Client: My target is a RimJ/RimL-family protein N-acetyltransferase from Bacteroidota. Its site mixes greasy side chains and exposed backbone with charges of both signs. How can a 66-residue minibinder cover the nonpolar parts while satisfying the polar ones?

Target: MITLQPFEEEDFQRLISWLDNEELLVQFGGPLFSFPLTSAQLQNYKNDKSRLSFKVISLPDQEVIGHAELFPSDEEKTIKICRVLIGAETKRGQGSGQQVINELLKISFLQLGKEKVELNVYDWNTNAIKCYEKAGFILNANKTSQMVIKGNTWTAVNMSIDKQHWI

Starting binder: MSKVSKQRLERFKKMSIEEQEAEIKYYEKLLERPIKSGQSDVDDAKAMLEVLEIMRELYEEAKKRQ

The predicted pose of the binder on its target:
Amino acid sequence: MITLQPFEEEDFQRLISWLDNEELLVQFGGPLFSFPLTSAQLQNYKNDKSRLSFKVISLPDQEVIGHAELFPSDEEKTIKICRVLIGAETKRGQGSGQQVINELLKISFLQLGKEKVELNVYDWNTNAIKCYEKAGFILNANKTSQMVIKGNTWTAVNMSIDKQHWI
Amino acid sequence: MSKVSKQRLERFKKMSIEEQEAEIKYYEKLLERPIKSGQSDVDDAKAMLEVLEIMRELYEEAKKRQ
Repeated sequence: MITLQPFEEEDFQRLISWLDNEELLVQFGGPLFSFPLTSAQLQNYKNDKSRLSFKVISLPDQEVIGHAELFPSDEEKTIKICRVLIGAETKRGQGSGQQVINELLKISFLQLGKEKVELNVYDWNTNAIKCYEKAGFILNANKTSQMVIKGNTWTAVNMSIDKQHWI
Repeated sequence: MSKVSKQRLERFKKMSIEEQEAEIKYYEKLLERPIKSGQSDVDDAKAMLEVLEIMRELYEEAKKRQ
């Protein structure tokens, strides 16, 4: 069981410790950050008023185990899940990702008044797609994008859930 | 473009041609490896690829001036 709380300055050093090499930092935030990650960079990240960032707390031990973000979509009353990180290695693979998604949906629909939540996922990642489908997301096959890196093509698809179909 | 991305590109412009080529190859690896593992956020990967394509354009322009 997990809960989400706002990401605050007290959380900066912990996140820096999880993102301790450049590959992990690029994986987490792409071009938003420059390695090494610093408190000044995280202050700028937190101060973006369009972003809602959260720490992930394991309730049994009250340990902070991860990070998550909601970022506005261009579509009205729609918000995007991004930058989900489980930093505590012992918590990975224990369904924490599914629980983070469920909590983000509660925040989006019940606290923020959003009508749709969306995310993007690589089409080859069938385990992640199944995880999102269990939370009620549907795959939007007509919303795909492609990236070409060193001649290799990577395809991503959009998934979304409307509030009216959320339980 | 973010302030961080602008600073990254300004540093890139100051590199030698050989350093620019190495930097591009380095970021190609850093971008592709997490995608293969499924751990990279799609939107962040796309944003980084956009920065990388600007680097490639700058590199080609710098080569023409040699």

Consultant: We can compare each candidate with the incumbent, the best design so far. All structures and outcomes here are model predictions, untested by experiment.

Client: Take Ala47→Ile, in the binder's third helix. The alanine rests on target Pro31.

Consultant: It is predicted to be tolerated, without gain, so the starting design stays. Isoleucine meets the same proline, and its extra bulk finds no new partner.

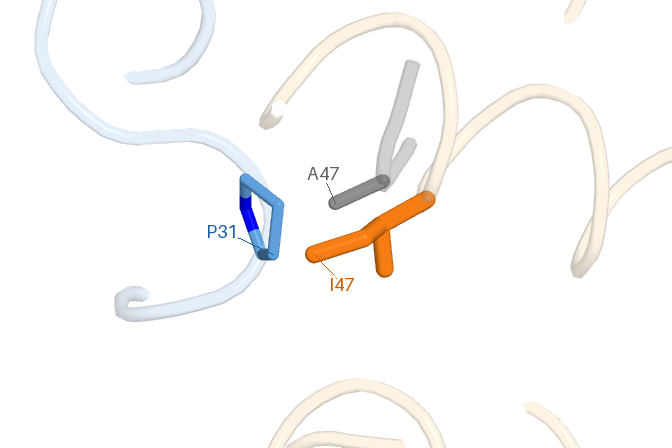
Ala47→Ile beside target Pro31, with the old side chain gray, the new one orange and target residues blue. Each close-up shows one of several predicted models, with close polar atoms joined by dashes; a bond that most other predictions lack is treated as absent in the text.

Client: What about Pro34→Val/Ile35→Met, in the second helix? The proline touches target Glu23 and Gln27, the isoleucine target Tyr122 and Trp154.

Consultant: The predicted effect is positive, making this the incumbent. Valine lies against target Val26 and Gln27, while methionine keeps both aromatic partners and adds target Met147 and Ile149. Broader nonpolar coverage probably helps, though neither replacement can be credited alone.

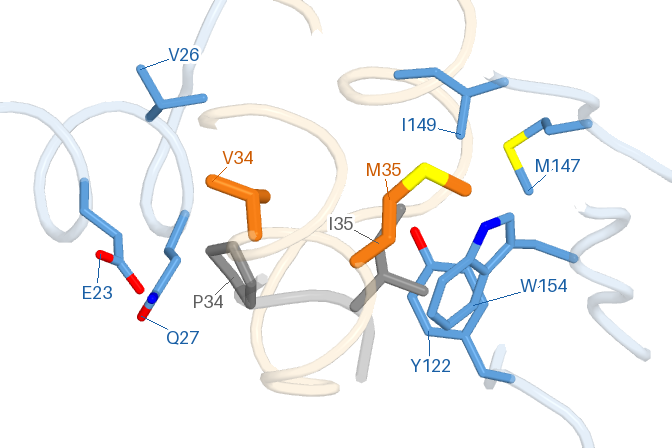
Pro34→Val/Ile35→Met with target Glu23, Val26, Gln27, Tyr122, Met147, Ile149 and Trp154.

Client: And Leu30→Ala/Gln39→Glu? The leucine lies against target Glu22 and Glu23, and the loop glutamine grazes target Gln27.

Consultant: This is a far poorer predicted binder. Alanine only brushes target Val26, and glutamate makes glancing contacts. Lost packing is a plausible cause, but so is the added charge.

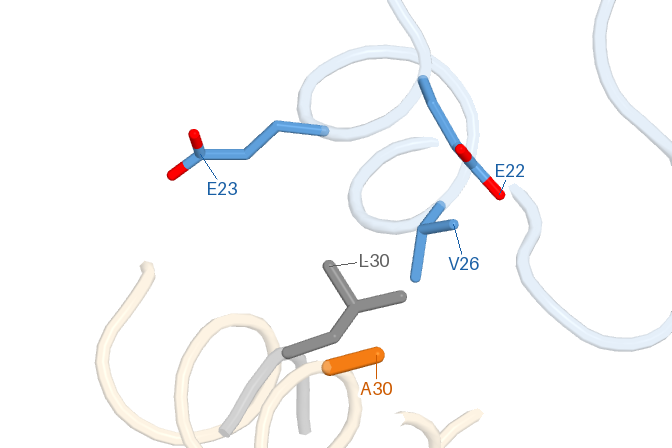
Leu30→Ala with target Glu22, Glu23 and Val26.

Client: How does Gly38→Tyr fare? This loop glycine skims target Tyr122, Trp124 and Asn125.

Consultant: It is predicted to be severely damaging, with no reliable bound arrangement to interpret. The loop may need glycine's small size or its unusual backbone freedom.

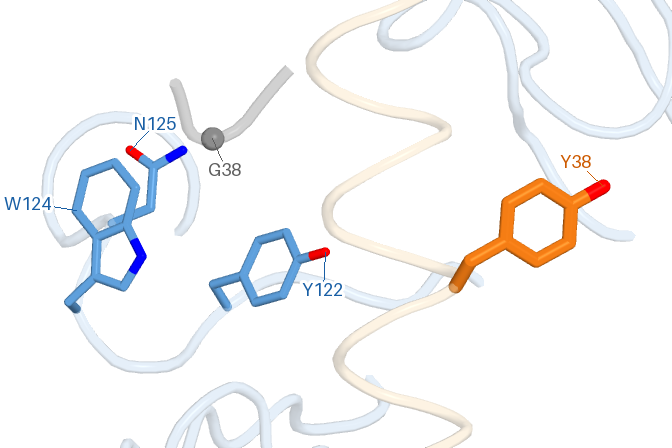
Gly38→Tyr laid onto the earlier design's pose, with target Tyr122, Trp124 and Asn125.

Client: Consider Glu32→Val/Lys46→Glu. The glutamate contacts target Ile149; the lysine hydrogen-bonds to target Ser145 and lies along Met147.

Consultant: The predicted effect is neutral, and the incumbent stands. Both new residues keep those contacts, suggesting that neither original charge is essential.

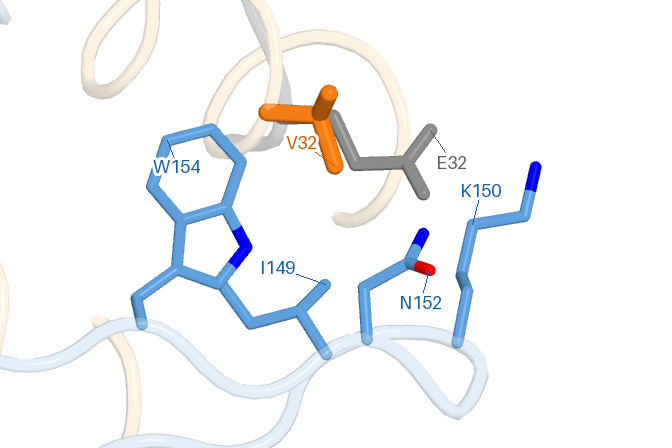
Glu32→Val with target Ile149, Lys150, Asn152 and Trp154.

Client: Asp43→Ser/Ala47→Arg? The aspartate forms a salt bridge with target Lys80, and the alanine sits on target Pro31.

Consultant: The predicted effect is strongly negative. Serine loses the bridge, and arginine brings positive charge close to target Arg83. Either could hurt, since both make the binder less complementary to this basic patch.

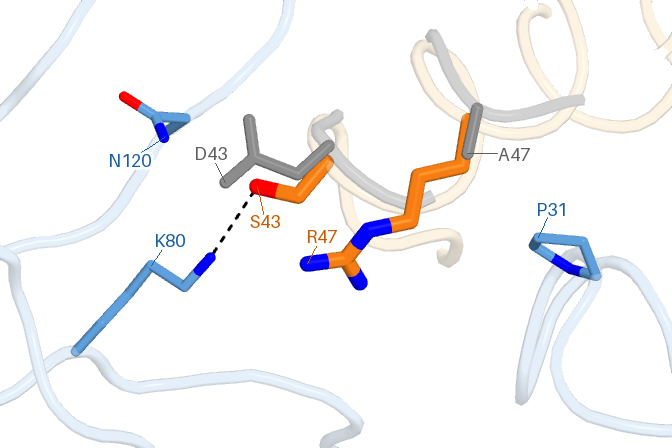
Asp43→Ser/Ala47→Arg with target Pro31, Lys80 and Asn120.

Client: What of Leu31→Ala/Glu32→Asp? Both original residues touch target Ile149.

Consultant: That pair is predicted to be very damaging. Alanine still reaches the isoleucine, while aspartate contacts target Lys150 instead. Shorter side chains may cover the area less well, and aspartate suits helices poorly, but the contacts hardly explain so large a drop.

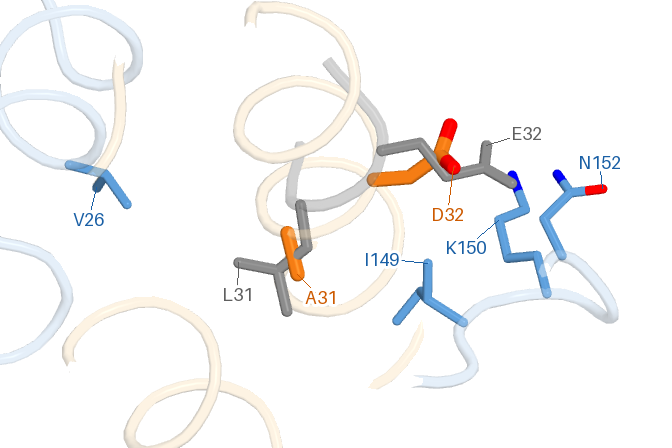
Leu31→Ala/Glu32→Asp with target Val26, Ile149, Lys150 and Asn152.

Client: Suppose we take Lys46→Glu/Met48→Tyr. The lysine meets target Ser145 and Met147, and the methionine covers target Gly30 and Pro31.

Consultant: It is predicted to be tolerated, though it does not displace the incumbent. Glutamate again preserves the lysine's contacts. Tyrosine extends to target Val26, so a ring apparently fits.

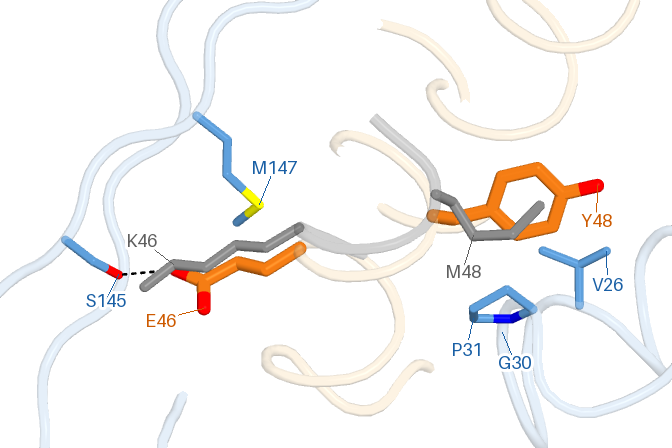
Lys46→Glu/Met48→Tyr with target Val26, Gly30, Pro31, Ser145 and Met147.

Client: And Met48→Phe alone, over that same target glycine and proline?

Consultant: This is a better predicted binder and becomes the incumbent. Phenylalanine spans target Val26, Gly30 and Pro31, where a flat nonpolar ring probably lies well against exposed backbone and proline. Tyrosine reached the same residues without gain, but its hydroxyl or the accompanying replacement could account for that.

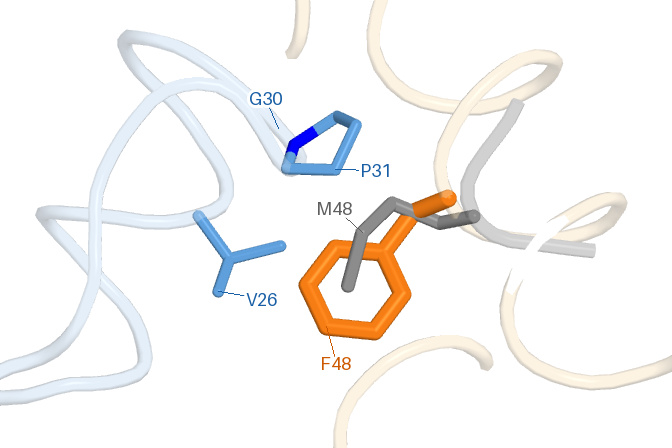
Met48→Phe with target Val26, Gly30 and Pro31.

Client: What happens with Phe48→Thr, replacing the ring on target Val26, Gly30 and Pro31?

Consultant: The predicted effect is negative. Threonine makes only faint contact with them and seems too short to cover the patch.

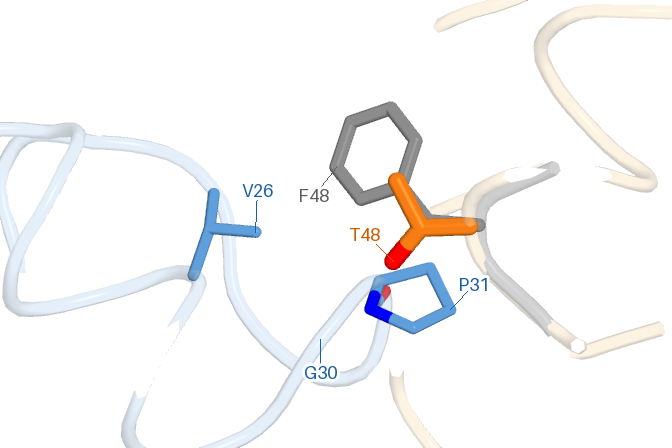
Phe48→Thr with target Val26, Gly30 and Pro31.

Client: How about Val34→Met? The valine nestles against target Val26 and Gln27.

Consultant: Predicted binding is much poorer. Methionine keeps both partners, but binder Leu30 loses contact with target Glu22, and binder Ser37 loses its hydrogen bond to target Gln27. The longer side chain may disturb its neighbors' fit.

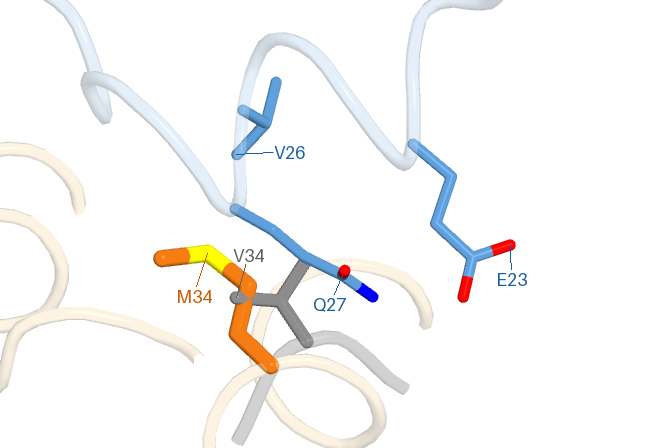
Val34→Met with target Glu23, Val26 and Gln27.

Client: Then Val34→Leu/Phe48→Asp? Both originals touch target Val26; the valine also meets target Gln27, and the ring target Gly30 and Pro31.

Consultant: This is a poorer predicted binder. Leucine retains valine's partners, whereas aspartate loses target Val26 and puts charge on a nonpolar surface. Hydrogen bonds from the binder's first helix also disappear. I suspect the aspartate, but leucine may contribute.

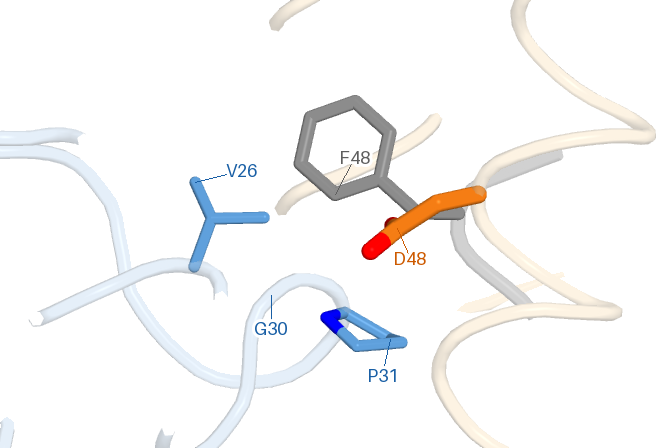
Phe48→Asp with target Val26, Gly30 and Pro31.

Client: Lys36→Glu reverses a charge that lies against target Trp154. What follows?

Consultant: Predicted binding is essentially unchanged, so we keep lysine. Glutamate also rests on the tryptophan, suggesting that the side chain's carbon stretch matters more than its tip.

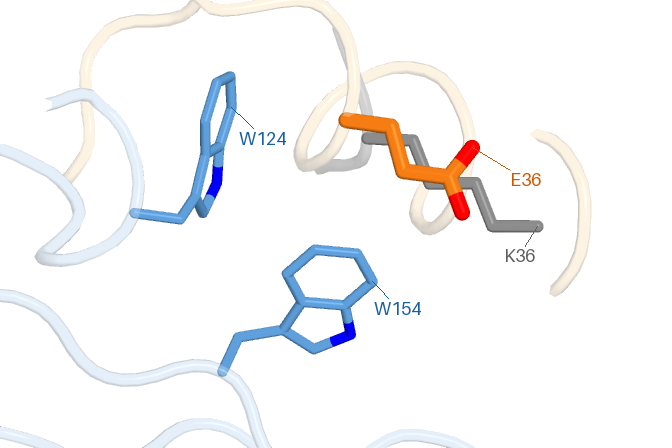
Lys36→Glu with target Trp124 and Trp154.

Client: What about Leu30→Ser/Gly38→Arg? The leucine contacts target Glu22, Glu23 and Val26; the glycine just brushes target Trp124 and Asn125.

Consultant: The predicted effect is heavily negative. Arginine lies on target Trp124 and hydrogen-bonds to Asn125, but serine retains only a slight touch on target Glu23. Those gains apparently cannot offset lost packing, loop strain or both.

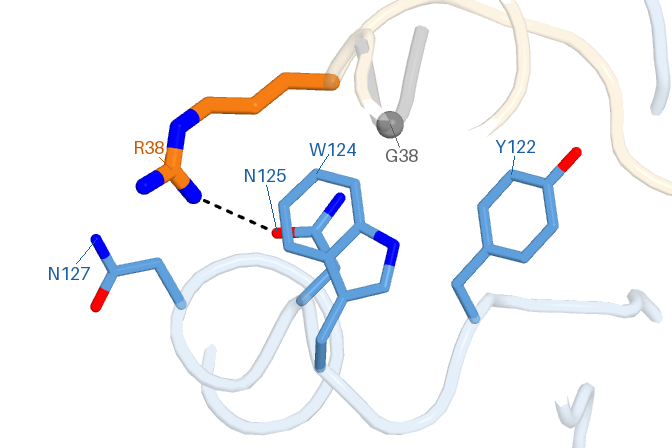
Gly38→Arg with target Tyr122, Trp124, Asn125 and Asn127.

Client: Take Val42→Pro/Ala45→Val, early in the third helix. The valine contacts target Asn120, Val121, Tyr122 and Ala156, while the alanine grazes target Tyr122.

Consultant: The pair is predicted to be advantageous and becomes the incumbent. Proline keeps the old contacts, and the new valine reaches target Met147. Proline may steady the start of the helix while valine fills a gap, though their contributions cannot be separated.

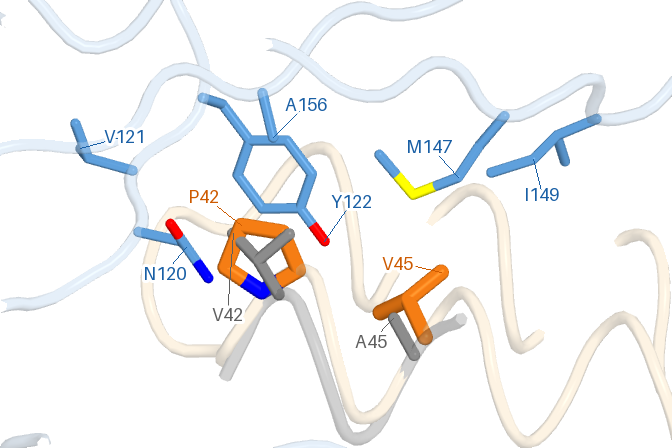
Val42→Pro/Ala45→Val with target Asn120, Val121, Tyr122, Met147, Ile149 and Ala156.

Client: And Leu30→Tyr? The leucine now sits against target Glu22 and Val26.

Consultant: It is predicted to be highly damaging. Tyrosine trades target Val26 for Glu23, and binder Tyr27 and Glu32 lose packing. Since the candidates with alanine or serine here also suffered, a medium-sized aliphatic residue probably fits best.

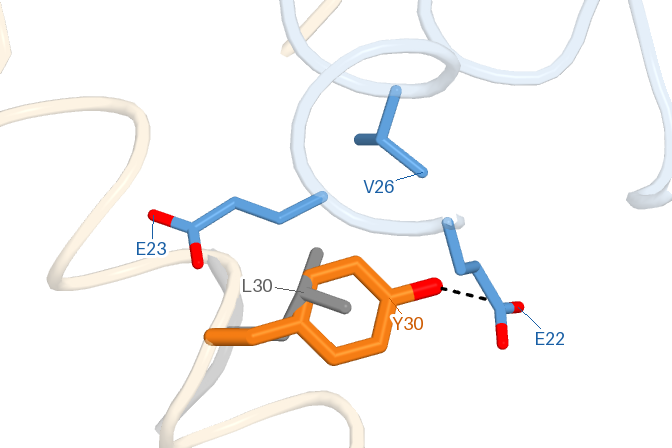
Leu30→Tyr with target Glu22, Glu23 and Val26.

Client: What does Leu49→Ile do? This third-helix leucine touches target Met147 and Ile149.

Consultant: The replacement is predicted to be tolerated, and the incumbent remains. Isoleucine keeps only target Met147, but binder Leu31 regains contact with target Ile149, perhaps compensating.

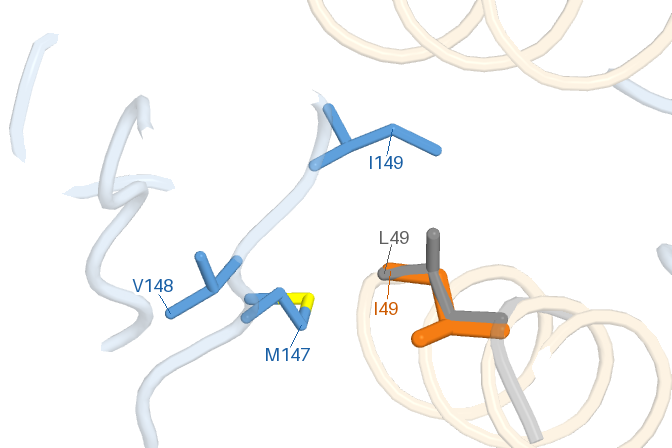
Leu49→Ile with target Met147, Val148 and Ile149.

Client: Which design comes out best overall?

Consultant: The one carrying Pro34→Val/Ile35→Met/Val42→Pro/Ala45→Val/Met48→Phe. It is a far better predicted binder than the start, with a confidently modelled interface.

Its sequence: MSKVSKQRLERFKKMSIEEQEAEIKYYEKLLERVMKSGQSDPDDVKAFLEVLEIMRELYEEAKKRQ

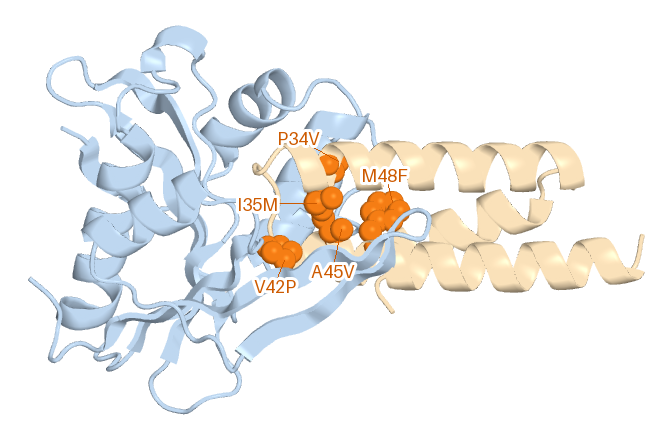
The final complex, with the target pale blue, the binder pale orange and side chains that differ from the start as orange spheres.

Client: So what does this target want from a binder?

Consultant: The predictions favor well-fitted nonpolar side chains in two areas. Around target Val26, that means leucine at binder position 30, compact valine at 34 and phenylalanine at 48, which also covers target Gly30 and Pro31. Across target Tyr122, Met147, Ile149 and Trp154, they favor binder Met35, Pro42 and Val45, each introduced as part of a pair, with leucine or isoleucine at 49.

They also favor keeping binder Gly38 in the loop, and the final model pairs binder Asp43 and Asp44 with target Lys80 and Arg83. Charge looks negotiable at binder positions 36 and 46. The predictions argue against methionine at 34, tyrosine at 30, small or charged residues at 48 and bulk at 38. On evidence from paired replacements only, they also discourage shrinking binder residues 30 to 32 or making the face opposite target Lys80 and Arg83 more positive.